The target was a DUF5069 domain-containing protein from a Vulcanimicrobiota bacterium.

Target sequence: MDLTKNAPRSPKDKHAGLVSLKRTIDKAKAHNEGHLGEYDYDCPHDKPLFEFLGTDGGTFARKVKELDTDGAIAGWVQSESLSKKSPADIEAFNAERMRWHPEPGTGSEKYFKDLRDKVAPGRSEIVTWFDLLDLDEGRTVPQATKLD

Starting minibinder: SRERLRRRLERAYERARDYFRELARELNNRAYLRAIEAYVESVIEQMREEGEELDEEDIDEIVSFFFREFGRYLF

All structures and changes in binding were predicted by a model, and none was measured experimentally.

## Step 1: R25Q+R68A

Binder R25, in helix 1, made a salt bridge with target D40 and hydrogen bonds with Y41 and K47. Binder R68, in helix 3, grazed target Y111. The modelled interaction got stronger, and this became the working design. Q25 kept only its backbone hydrogen bond to K47, while A68 still grazed Y111. Binder N29 and L33 lost their packing against target P44 and S108, respectively. These losses did not explain the gain, and neither swap could be credited alone.

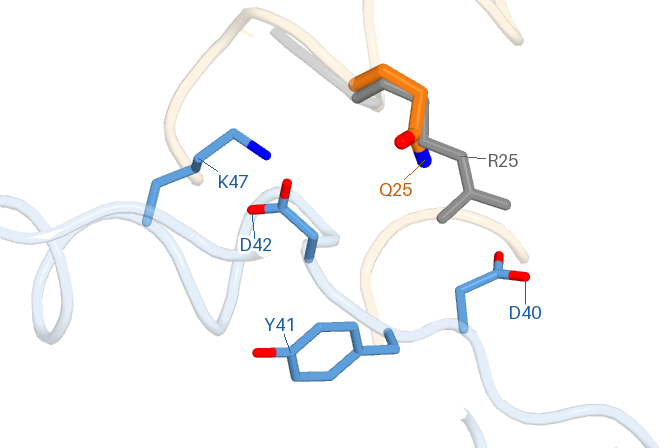
R25Q beside target D40, Y41 and K47, with the old side chain gray, the new one orange and target residues blue. Throughout, dashed lines are the polar contacts of just the one model drawn; the text goes by what most predictions agree on, which may be fewer bonds.

## Step 2: E26I+R30K

In helix 1, E26 brushed target K47; in helix 2, R30 formed a salt bridge with target E96. The pair scored far below the working design and was dropped. I26 still brushed K47 and K30 kept the bridge, so the contacts offered no explanation.

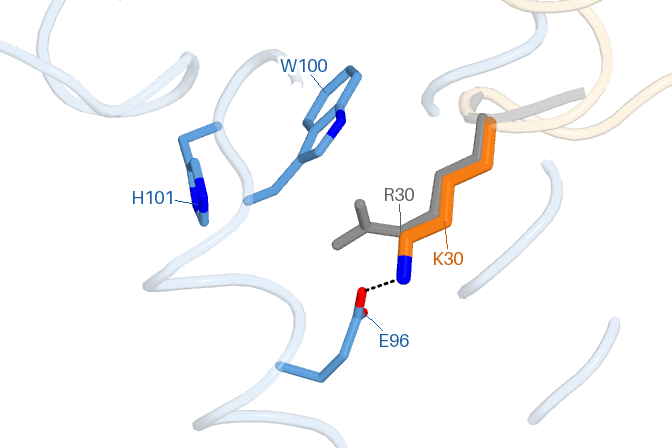
R30K with target E96, W100 and H101.

## Step 3: A68I

The small A68 in helix 3 made only glancing contact with target Y111. The predicted effect was strongly negative, so alanine stayed. The model could not place the variant confidently. Isoleucine branches next to the backbone and may have fitted this helical position poorly.

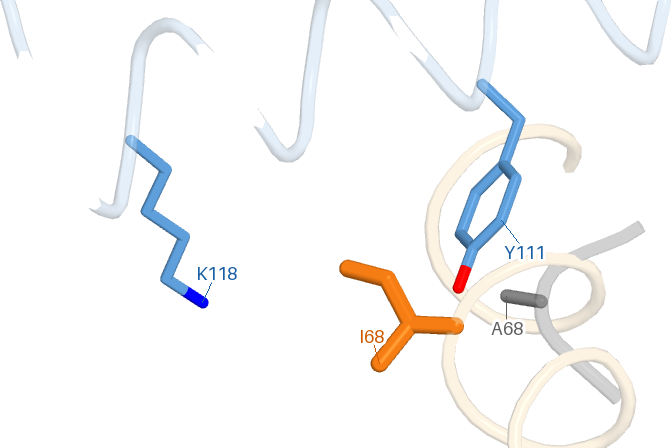
A68I near target Y111 and K118.

## Step 4: R72L

R72, late in helix 3, lightly touched target D40 and Y111. The variant ranked about level and was not adopted. Leucine made the same faint contacts, suggesting that the positive charge contributed little.

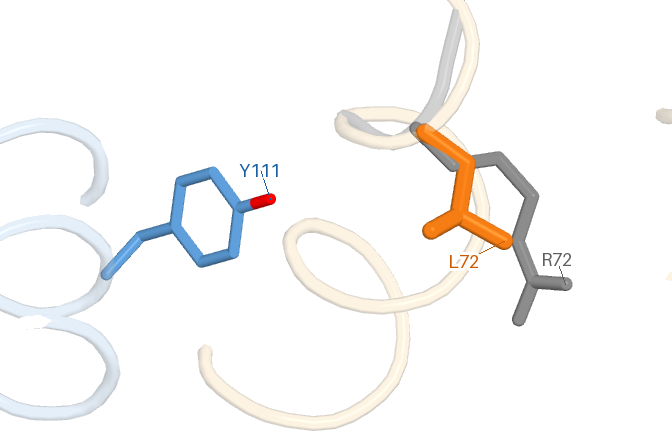
R72L next to target Y111.

## Step 5: R30K

Binder R30, the salt-bridge partner of target E96, was now swapped alone. The modelled interaction was essentially unchanged, and arginine stayed. Lysine preserved the bridge, so either positive side chain seemed adequate. That pointed to E26I, alone or in combination, as the trouble in step 2.

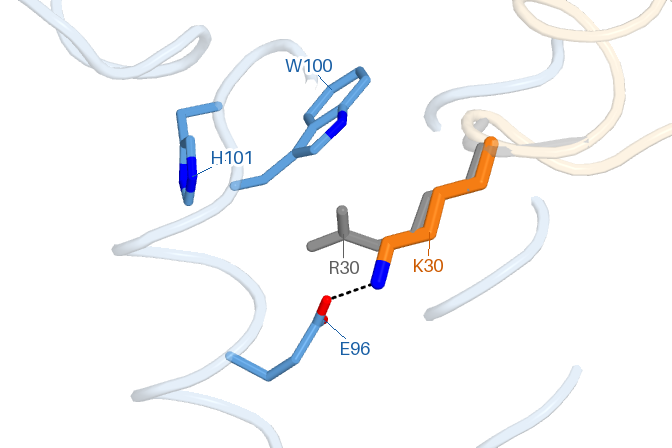
R30K alongside target E96, W100 and H101.

## Step 6: L27K+F67Y

L27, in the loop after helix 1, skimmed target P44 and K47. F67, in helix 3, rested against target G107, S108 and Y111. By the model, the variant was much less likely to bind, and it was discarded. No reliable bound arrangement emerged. A hydroxyl at the packed ring or a new charge in the loop could have been responsible.

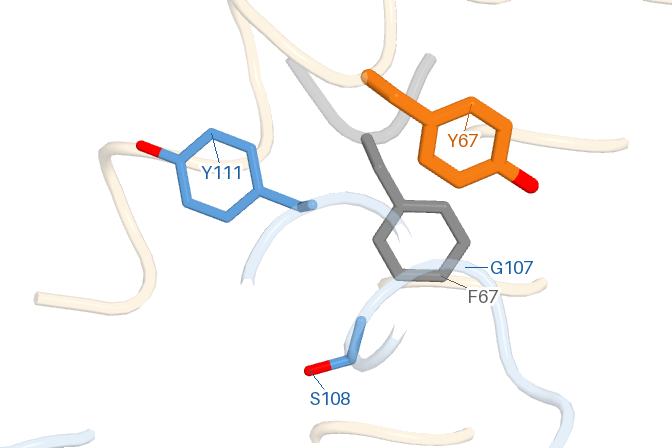
F67Y with target G107, S108 and Y111.

## Step 7: E37D

From helix 2, E37 lay against target T106 and hydrogen-bonded to the backbone of target G107. The swap ranked lower, and glutamate was retained. D37 kept the hydrogen bond but lost the packing, and binder F75 lost its backbone bond to target K27. Aspartate carries the same charge on a side chain one carbon shorter, so reach probably mattered.

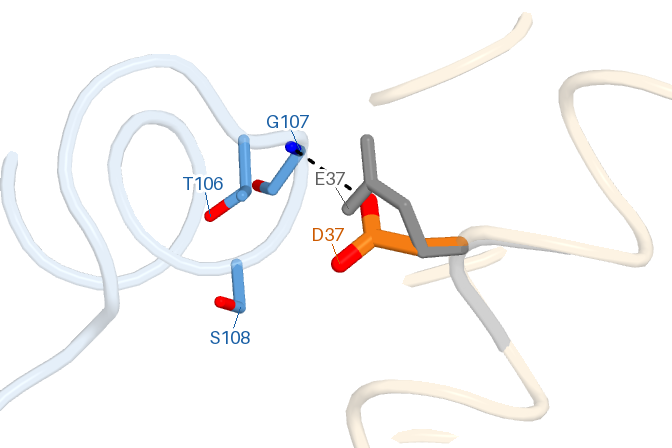
E37D beside target T106, G107 and S108.

## Step 8: R21K+G71M

R21, in helix 1, formed a salt bridge with target D40, while G71, in helix 3, just reached target Y111. The modelled interaction got much weaker, and neither swap was kept. The binder's placement became uncertain. Lysine conserved the charge, making crowding by methionine a plausible cause, although the swaps were not separated.

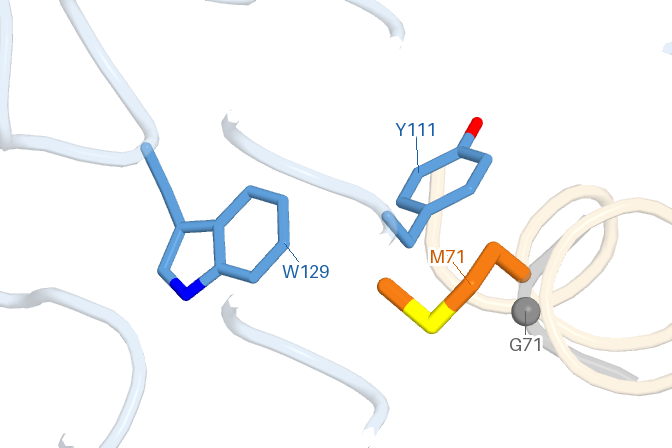
G71M near target Y111 and W129.

## Step 9: R21L+L33V

Binder R21 paired with target D40, and L33, in helix 2, lightly contacted target W100, S108 and W129. This combination ranked far lower and was set aside. The predicted complex was too uncertain to read. Leucine cannot form a salt bridge, and valine is shorter and less suited to helices than leucine; either change might have hurt.

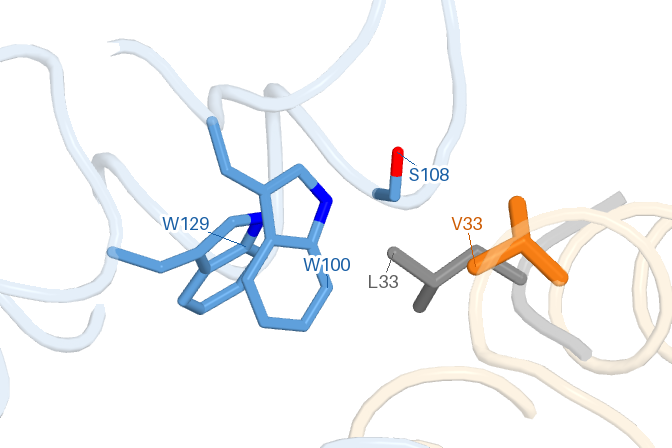
L33V with target W100, S108 and W129.

## Step 10: N28Y+F75W

Binder loop residue N28 sat against target K47 and P48. The binder's last residue, F75, nestled among target H45, W100, W129 and L133, its backbone hydrogen-bonding to target K27. A large negative effect was predicted, leaving the working design unchanged. The model found no dependable docking. Both swaps added bulk, perhaps more than one or both sites could hold.

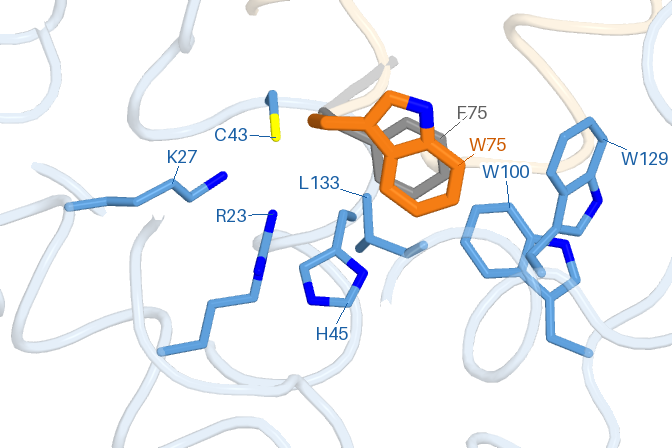
F75W with target K27, H45, W100, W129 and L133.

## Step 11: V63Y+F75I

V63, in helix 3, leaned on target G107 and K110, and binder F75 occupied the largely aromatic patch around target W100 and W129. The variant scored far below the working design and was dropped. Its contacts could not be assigned with confidence. Tyrosine may have crowded position 63, or isoleucine may have covered the patch less well than a flat ring.

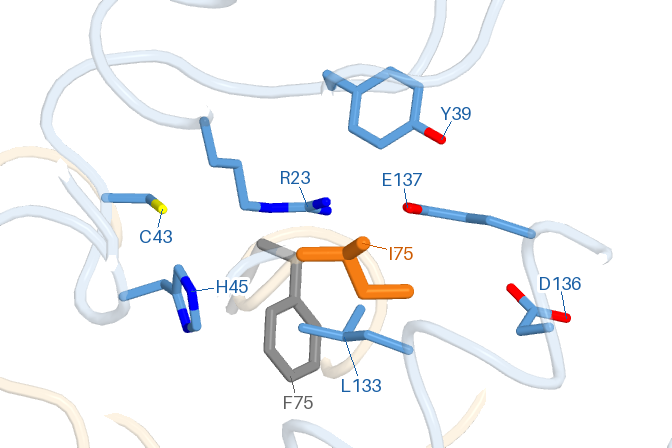
F75I with target Y39, C43, H45 and L133.

## Step 12: Q25G+E37S

Binder Q25 hydrogen-bonded through its backbone to target K47, and binder E37 engaged target T106 and G107. Binding became much less likely by the model, so both original residues stayed. G25 kept its bond, but S37 had no consistent target contact. This echoed the apparent need for reach in step 7, though glycine could also have loosened helix 1.

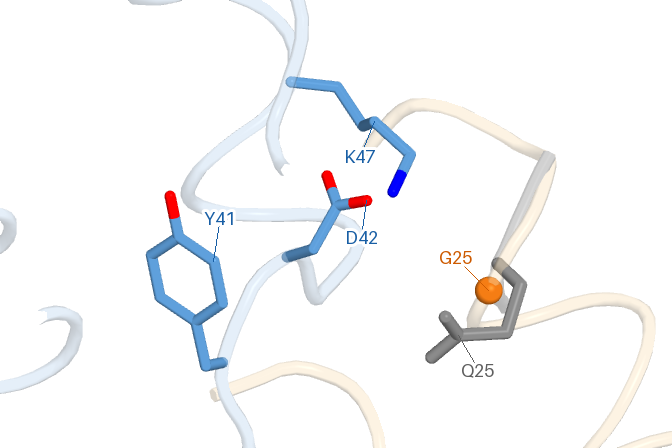
Q25G near target Y41, D42 and K47.

## Step 13: L74I

At the end of helix 3, L74 pressed against target P44 and W100 and shared a backbone-to-backbone hydrogen bond with target H45. Isoleucine ranked far lower and was rejected. The model no longer settled on a binding geometry. Since the two side chains are hydrophobic isomers, the position of the branch probably mattered.

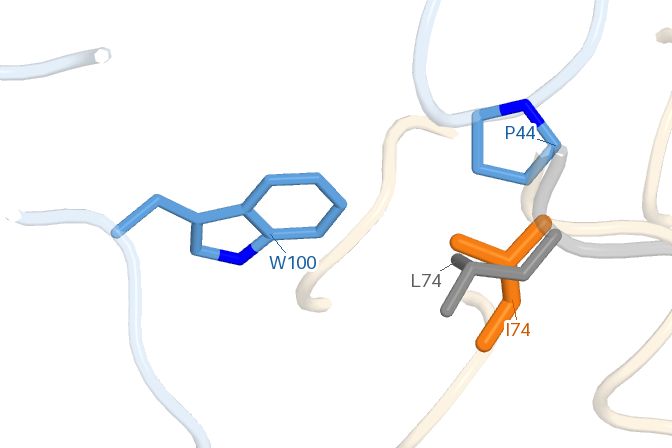
L74I beside target P44 and W100.

## Step 14: F67N+F75Y

Binder F67 covered target G107, S108 and Y111, while binder F75 met target H45, W100, W129 and L133. The modelled interaction weakened sharply, and the pair was not carried forward. No trustworthy complex was predicted. Both swaps put polar groups where plain rings had packed, and either may have been costly to bury.

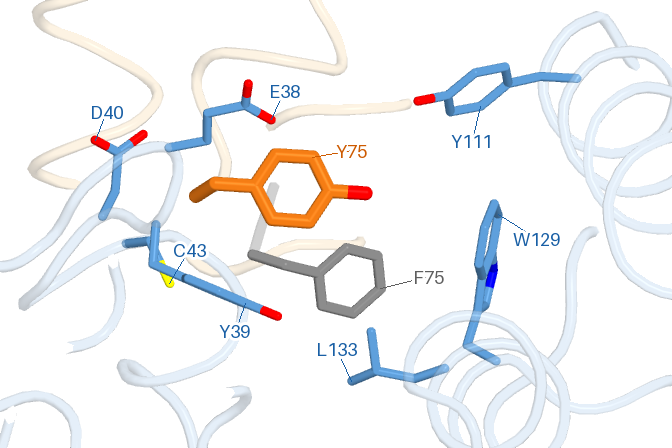
F75Y, with the variant laid onto the working design's pose, near target Y39, Y111, W129 and L133.

## Step 15: Q25R+D55S

Binder Q25 had only its backbone bond to target K47, and D55, in a binder loop, had no lasting target contact. The predicted effect was strongly negative, and the working design stood. R25 kept that bond without recovering its starting bridge to target D40. Binder N29 regained target P44 and R97, and binder L33 regained target S108, but binder R21 lost target D40 and binder N28 lost target K47. The result fitted a preference for glutamine at 25, although D55S could have affected the binder's fold.

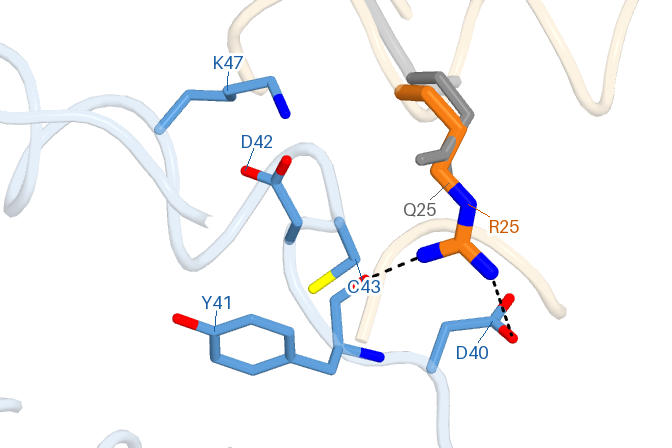
Q25R with target D40, Y41, D42 and K47.

## Step 16: F67V

Binder F67, whose ring lay across target G107, S108 and Y111, was changed on its own. Valine scored far below phenylalanine and was dropped. The binder could not be positioned reliably. Glycine leaves the target backbone exposed, and a broad nonpolar ring probably covered it better than a small branched side chain, a reading also compatible with the tyrosine and asparagine variants.

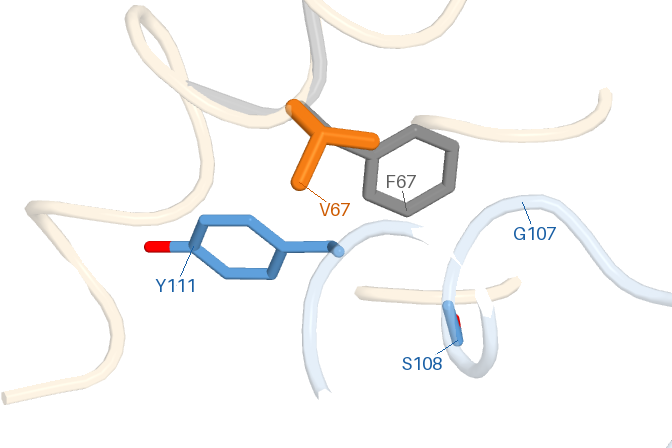
F67V, with the variant overlaid on the working design's pose, beside target G107, S108 and Y111.

## Step 17: A68S

Binder A68 only brushed target Y111. The predicted effect was neutral, and alanine remained. Serine made the same light contact. Taken with the isoleucine and arginine variants, this suggested that a small side chain was sufficient here, polar or not.

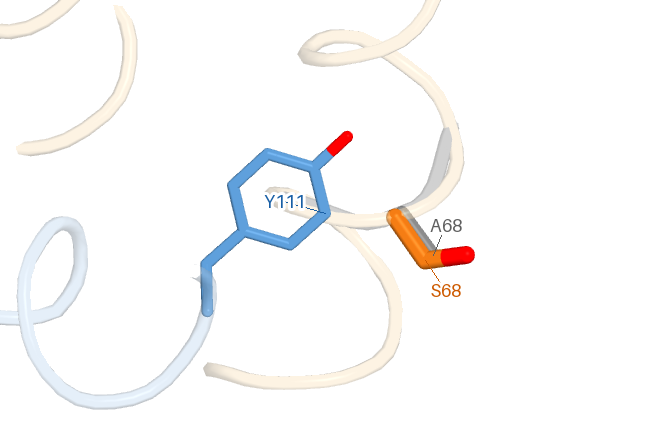
A68S next to target Y111.

## Step 18: N29D

N29, at the start of helix 2, rested on target W100 and made a backbone-to-backbone hydrogen bond with target P44. The variant ranked higher and became the working design. D29 kept both contacts, added packing against target P44 and P48, and formed a salt bridge with target R97, while binder R21 lost its bridge to target D40. The gain probably came from placing a negative charge beside R97 with almost no change in size.

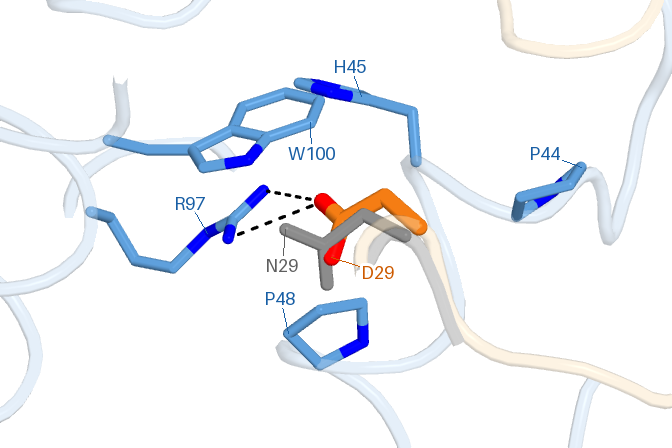
N29D with target P44, P48, R97 and W100.

## The final design

The best design carried R25Q+N29D+R68A and ranked far above the start, with a confidently predicted interface.

Final sequence: SRERLRRRLERAYERARDYFRELAQELNDRAYLRAIEAYVESVIEQMREEGEELDEEDIDEIVSFFFAEFGRYLF

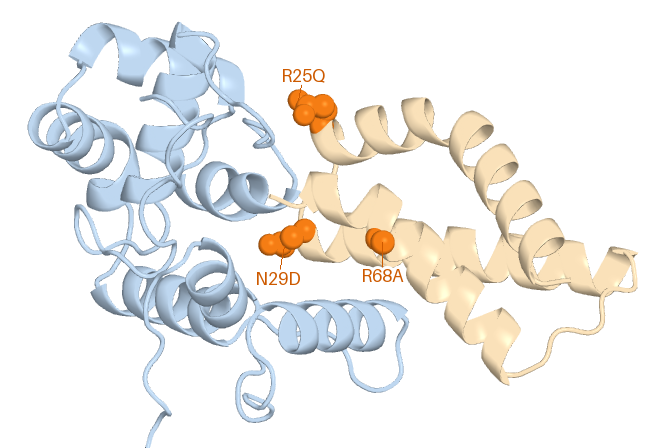
The whole final complex, with the target pale blue, the binder pale orange and side chains that differ from the start as orange spheres.

The predictions favored a closely fitted hydrophobic core on the binder: F67 against target G107, S108 and Y111, L74 against target P44 and W100, and F75 among target H45, W100, W129 and L133. Single swaps supported the ring at 67 and leucine's shape at 74, whereas F75 was only changed in pairs.

Around that core, they favored aspartate at 29 facing target R97 and glutamate at 37 reaching target T106 and the backbone of G107 and S108. Either arginine or lysine at 30 served opposite target E96. Binder D60, V63 and S64 met target K110, though none was tested alone. Glutamine at 25 and a small residue at 68 were favored together.

The model's clearest warnings were against shortening binder E37 and against side chains branched next to the backbone at 67, 68 or 74. Less directly, the paired swaps argued against adding bulk or polar groups to the hydrophobic core.